Sequence variants of a minibinder against an Erysiphe cyclin

The target was a cyclin from Erysiphe, possibly a single domain of the protein.

Target sequence: MKVLPFKYELCPAEDLVVLISSMIQELIHTNDNLSAQTNVLTRFHSRTAPGISVPDYLRRLVRHATLTPPLLITIIYYMDRLCLLYPDFTVNSLTIHRFLITACTVACKGLCDAFWSNSIYARVGGIKFHELGLLELDFLYRLDWRIIPHPETLADYYQRLVARTLDYKIEPEEIKKA

Starting binder sequence: QKLYLSEKERKKRRKKYLIEFLLEYSSGDIEKVLKYLEKIKEFLRDFGFDLFEIFWEIRKFKKKK

Computed backbone of the complex, before any changes:
């Protein structure tokens, strides 16, 4: 059991990648079995499942798209909202990579003062520049441009993410005096 | 669900985001500009923008260059 910081901003990015990848891989396992029976295509669908694993793809985004711990949790917030708003949106092996690069791009532009160009995001994500643009607009439309979560919302998602496993726990809140 | 930003600030951020997006995808190719605008016109209408307003805002940014 590993103890993580109380504040999500201080959580090591790699620990979040492990937690998020585990959650996503469980979703993909469940939904790949179901999607054969109820598959509705969205712009997030690729023709075939990409060869790169979810954890390796997230590591690529952390390293090359500067995806920080708050941004990683924001992506989960977006995923949860899309799944609630659009029952036809399914997280599976055919949709997850295009979702992740799109969510990464939107999170960076929404929450950061500085971010990369779409040519860089597209290159990092392994998709065409034009296709990223279409994904980005579709994504913003579906979220009604509500892309900046309250910090308390991110803290809640962090707590809930860690609570899914016995491998991690969050340290109690520490009160420090100056 | 409680909103983090005021409606006025949200509209300002949406407009800035969209203008920067359009400028990035329109540079150097008029046919790409027209193609993107056609693809997003329903989207712009849903947020209360029209094509003439967006073209005007893009022209102001291009004139600053």
């Amino acid at each position: 059991m590993k103890v993580l910081p109380f504040k999500y901003e201080l959580c090591p990015a790699e620990d979040l990648v492990v937690l998020i990848s585990s959650m996503i891989q469980e979703l993909i396992h469940t939904n790949d079995n179901l999607s054969a029976q109820t598959n509705v295509l969205t712009r997030f669908h690729s023709r075939t499942a990409p060869g790169i694993s979810v954890p390796d793809y997230l590591r690529r985004l952390v390293r090359h798209a500067t995806l920080t711990p708050p941004l990683l949790i924001t992506i989960i917030y977006y995923m949860d909202r899309l799944c609630l708003l659009y029952p036809d949106f399914t997280v599976n092996s055919l949709t997850i990579h295009r979702f992740l690069i799109t969510a990464c791009t939107v999170a960076c532009k929404g929450l950061c003062d500085a971010f990369w160009s779409n040519s860089i995001y597209a290159r990092v994500g392994g998709i065409k520049f034009h296709e990223l643009g279409l994904l980005e607009l579709d994504f913003l439309y579906r979220l009604d441009w509500r892309i900046i979560p309250h910090p308390e919302t991110l803290a809640d998602y962090y707590q809930r993410l860690v609570a899914r496993t016995l491998d991690y726990k969050i340290e109690p809140e520490e009160i420090k005096k100056a | 669900q409680k909103l983090y930003l005021s409606e006025k600030e949200r509209k300002k951020r949406r407009k800035k985001y969209l203008i920067e997006f359009l400028l990035e995808y329109s540079s150097g190719d008029i046919e790409k500009v027209l193609k993107y605008l056609e693809k997003i016109k329903e989207f712009l209408r849903d947020f209360g923008f029209d094509l003439f307003e967006i073209f005007w805002e893009i022209r102001k940014f291009k004139k600053k260059k």

All structures and binding effects described here were predicted by computation, not measured in the laboratory.

The Y4W/F21L variant scored below the starting design. Binder W4 kept tyrosine's contacts with target H150 and P151 but lost I148. In the first helix, L21 still touched target E136 and L137 but no longer reached G133, suggesting that leucine filled this site less well than an aromatic ring.

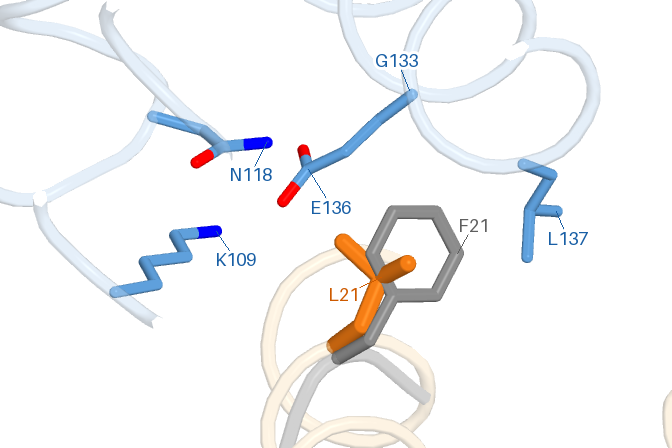
F21L beside target G133, E136 and L137, with the old side chain in gray, the new one in orange and target residues in blue. Only one of the repeated predictions is pictured each time, with dashes for its possible hydrogen bonds; the discussion ignores those that don't recur across predictions.

F21I/K39D was predicted to weaken binding sharply relative to the start, and the complex could not be modelled reliably. Binder F21 had covered target G133, E136 and L137, whereas K39 only grazed H130. Losing the ring was a plausible cause, although the charge reversal may have contributed.

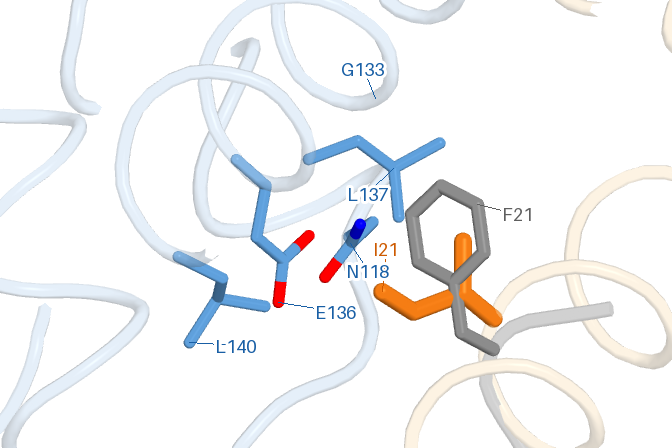
F21I with target G133, E136 and L137.

With Y17K alone, predicted affinity fell far below that of the start, leaving no dependable binding geometry. Binder Y17 had rested against target K109, L140, W145 and I147 and hydrogen-bonded to E136. A flexible, charged lysine probably could not replace this pairing of a broad ring with a hydroxyl.

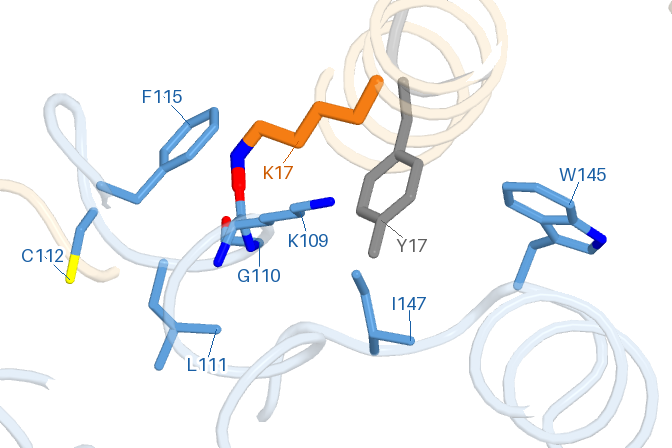
Y17K with target K109, W145 and I147.

E24D/Y25Q was expected to enhance affinity and became the current lead. Binder D24 retained glutamate's hydrogen bond to the target N118 backbone and touched S117. Q25 kept contact with target F129 but gave up tyrosine's hydrogen bonds to N118, F129 and G133. These contacts did not explain the gain.

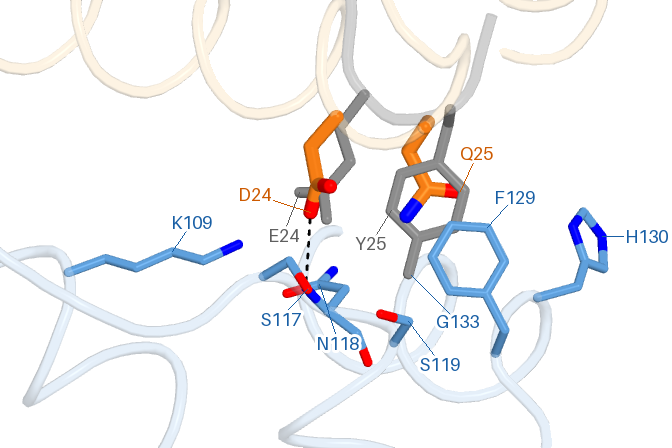
Y25Q and E24D with target S117, N118, F129 and G133.

Predicted affinity rose again with L18I, which was carried forward. Both side chains touched target W145, but in the variant binder F43 also reached W145 and F47 reached D144. The different branching of isoleucine may have let the second helix settle closer to the target.

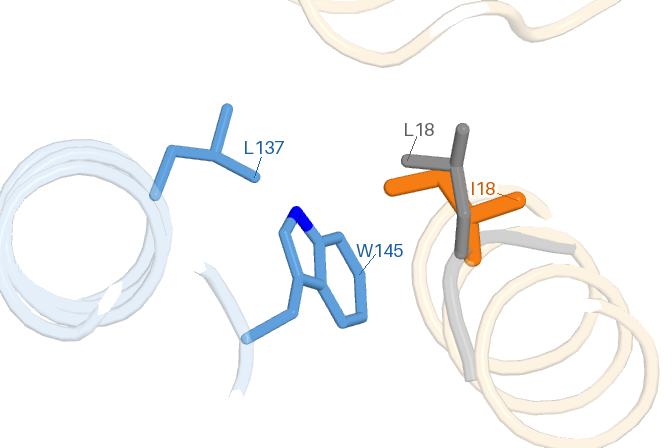
L18I with target L137 and W145.

K2R/F21W scored about level with the current lead and was not kept. Binder W21 preserved the phenylalanine contacts and added hydrogen bonds to target E136 and the G133 backbone. R2 lay against target H150, losing lysine's salt bridge to E152, so a gain and a loss may have cancelled.

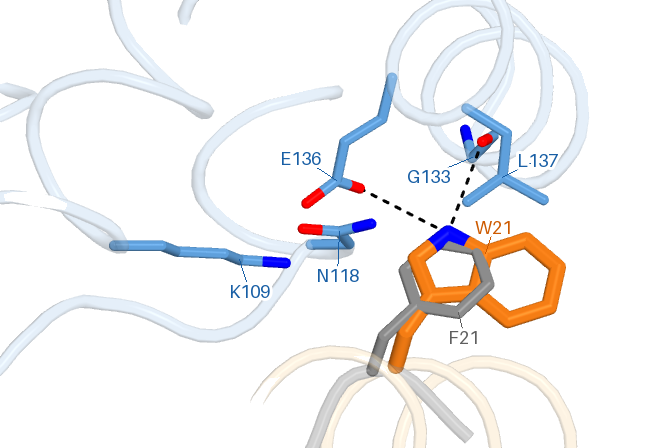
F21W with target G133, E136 and L137.

F21V/F47W was expected to reduce affinity severely, and its placement on the target was uncertain. Valine removed the ring at binder position 21, while tryptophan added bulk where F47 had fitted against target Y141, D144 and W145. Either mutation could have disrupted the fit.

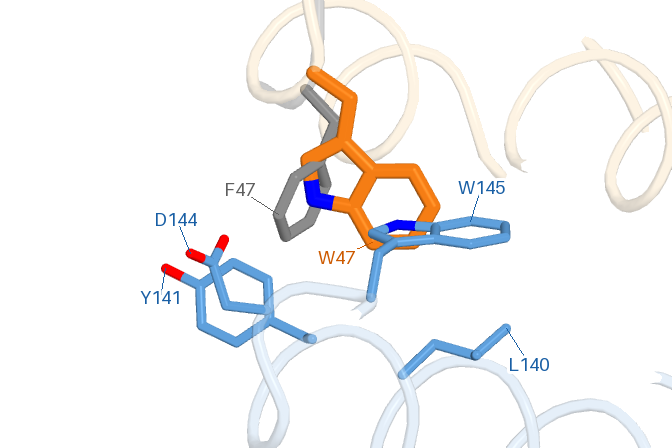
F47W, laid onto the earlier design's pose, with target Y141, D144 and W145.

F21W/D46K was predicted to strengthen binding and replaced the current lead. Binder W21 hydrogen-bonded to the target G133 backbone and covered L137. Where D46 had only brushed target Y141, K46 lay along it and formed a salt bridge with D144. Binder I18 shifted from target W145 to L137, and R14 gained a hydrogen bond to the W145 backbone. Since W21 had brought no net gain alongside K2R, placing a positive charge near D144 probably helped, although D46K was not tested alone.

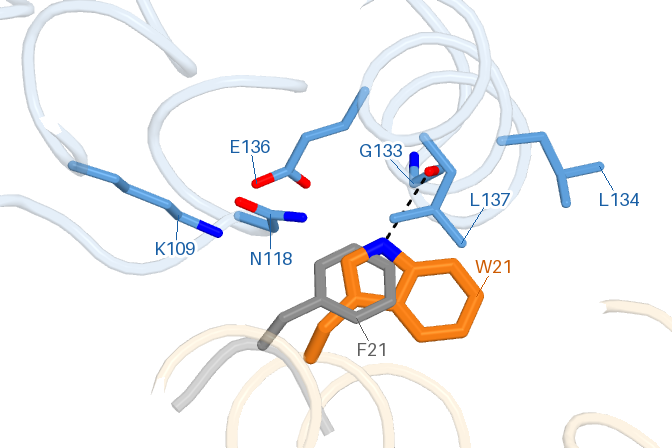
F21W with target G133, E136 and L137.

K2R/S27G left predicted affinity essentially unchanged and was set aside. Lysine and arginine at binder position 2 both paired with target D113, and neither residue at loop position 27 made lasting contact with the target.

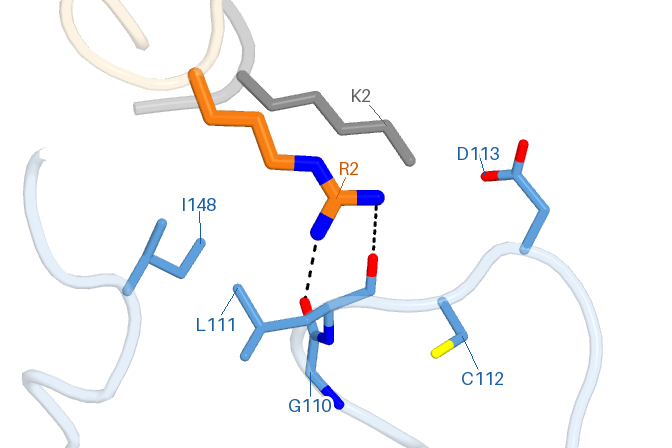
K2R with target L111, D113 and I148.

L3G/R14A scored below the current lead. Glycine removed the contacts of binder L3 with target I148, H150 and P151. A14 still touched target W145 but lost the hydrogen bond to its backbone, and binder R10 moved near the like-charged target R146. Both truncations may have been costly.

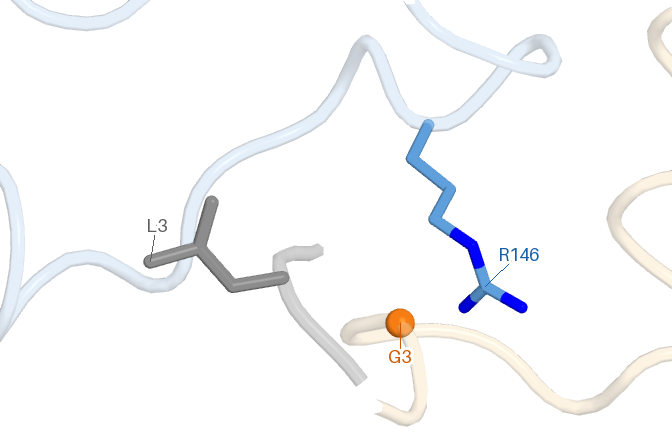
L3G near target R146, with the old binder laid onto the new pose.

Q1L/R13H made little difference to predicted binding and was not adopted. Binder L1 reached target P70 and L111, where glutamine had no steady partner. H13 sat against target G110, which arginine had scarcely met, and hydrogen-bonded to the K109 backbone. Binder I18 lost target L137, possibly offsetting these additions.

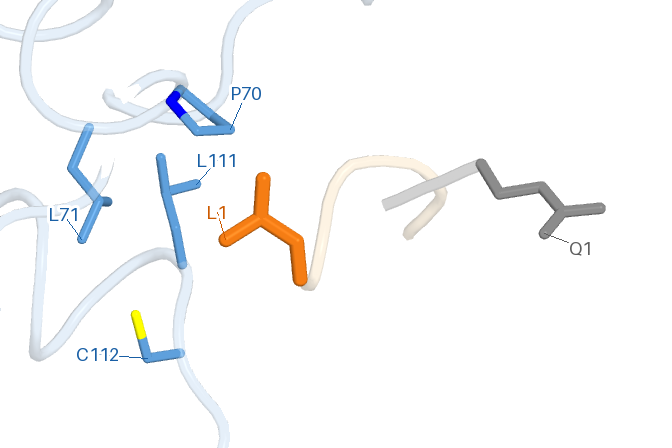
Q1L with target P70 and L111, with the old binder laid onto the new pose.

K2R/R13H likewise scored about the same as the current lead, which was retained. Binder R2 kept the salt bridge to target D113, touched I148 and added hydrogen bonds to the L111 and C112 backbones, while H13 met G110. Again binder I18 lost target L137, and extra contacts near the binder's N-terminus brought no net benefit.

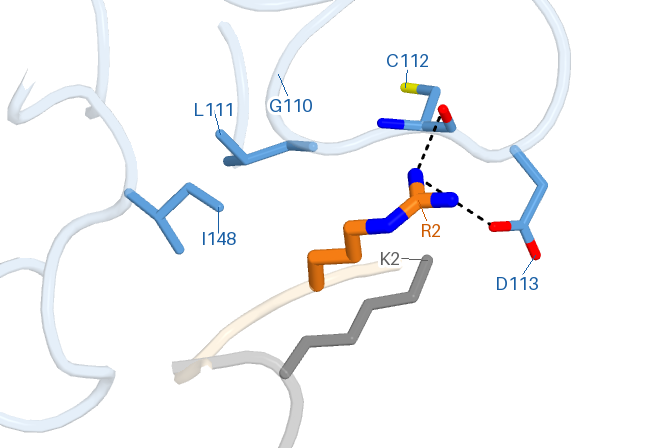
K2R with target L111, C112, D113 and I148.

Predicted affinity held roughly steady with F43L/F47M, which was not carried forward. Binder L43 kept target L137 and Y141 but lost L140 and W145. M47 kept target Y141 and W145 and traded D144 for L137. Sizeable hydrophobic side chains apparently sufficed here without aromatic rings.

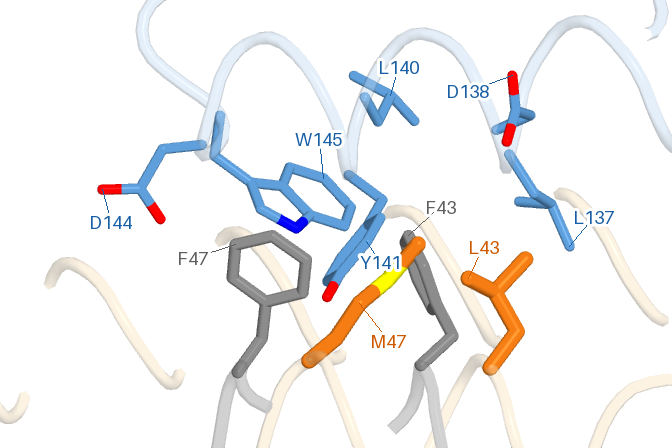
F47M and F43L with target L137, L140, Y141 and W145.

L3Q had no appreciable effect on predicted binding, and leucine was retained. Binder Q3 gave up contacts with target I148 and P151 but stayed against H150 and hydrogen-bonded to it, suggesting that a polar contact could compensate for lost hydrophobic ones.

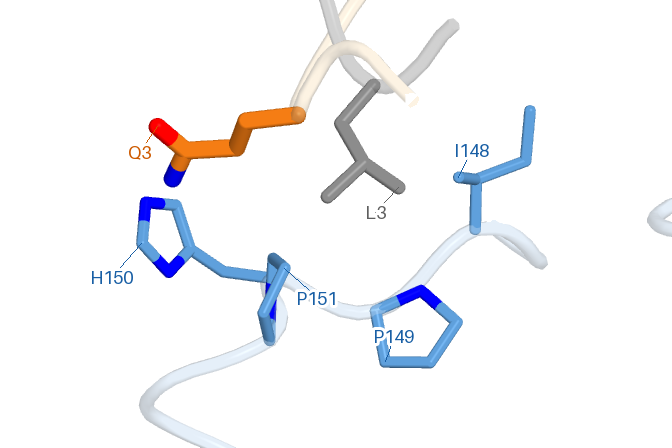
L3Q with target I148, H150 and P151.

F43V/F49G scored far below the current lead. Binder F43 had spanned target L137, L140, Y141 and W145, and F49 had also touched W145, but neither replacement held any contact with the target. Unlike F43L/F47M, this pair probably left too little bulk to cover the hydrophobic patch.

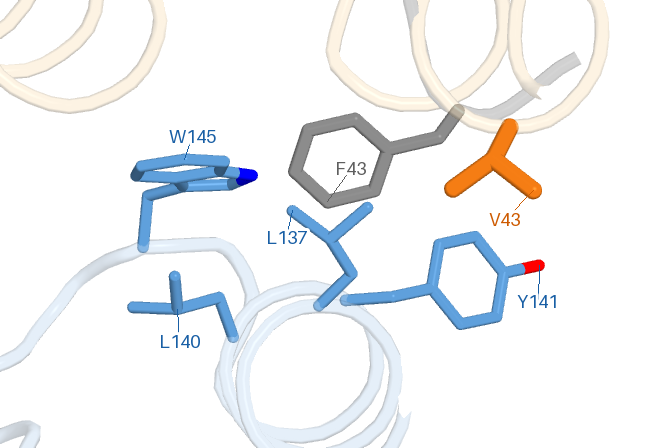
F43V with target L137, L140, Y141 and W145.

L3V/Y17N was predicted to weaken binding greatly and yielded no trustworthy model of the complex. Binder L3 had touched target I148, H150 and P151, but had tolerated glutamine. Y17N was the likelier cause, as asparagine was probably too short to span target K109, L140 and W145 and bond to E136.

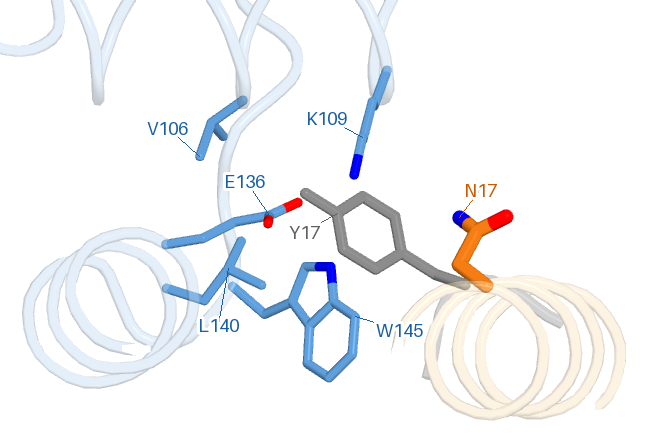
Y17N, laid onto the earlier design's pose, with target K109, E136, L140 and W145.

The best design overall carried L18I/F21W/E24D/Y25Q/D46K. It scored far above the start, and its interface was predicted with confidence.

Final binder sequence: QKLYLSEKERKKRRKKYIIEWLLDQSSGDIEKVLKYLEKIKEFLRKFGFDLFEIFWEIRKFKKKK

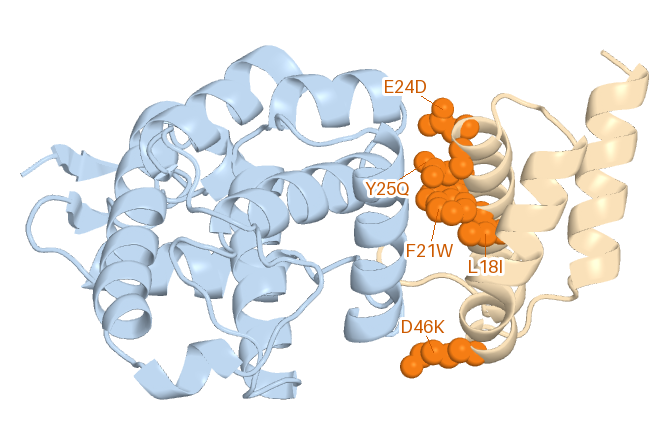
The whole final complex, with the target in pale blue, the binder in pale orange and the side chains that differ from the start as orange spheres.

The predictions favored a binder that covered the hydrophobic surface formed by target L137, L140, Y141 and W145. Tyrosine at binder position 17, hydrogen-bonded to target E136, had the clearest support. Position 21 appeared to need an aromatic ring over target G133 and L137, and isoleucine was preferred to leucine at 18. Positions 43 and 47 accepted phenylalanines or a leucine and methionine pair, with F49 also meeting target W145.

Around this core, the favored design placed binder K46 opposite target D144, R14 at the W145 backbone, D24 at the N118 backbone and Q25 beside H130, though none was tested singly. The binder's N-terminus was more tolerant, accepting lysine or arginine near target D113 and leucine or glutamine near H150. The predictions argued against replacing Y17 with lysine or asparagine, putting smaller aliphatic residues at 21, or truncating L3 with R14 or F43 with F49.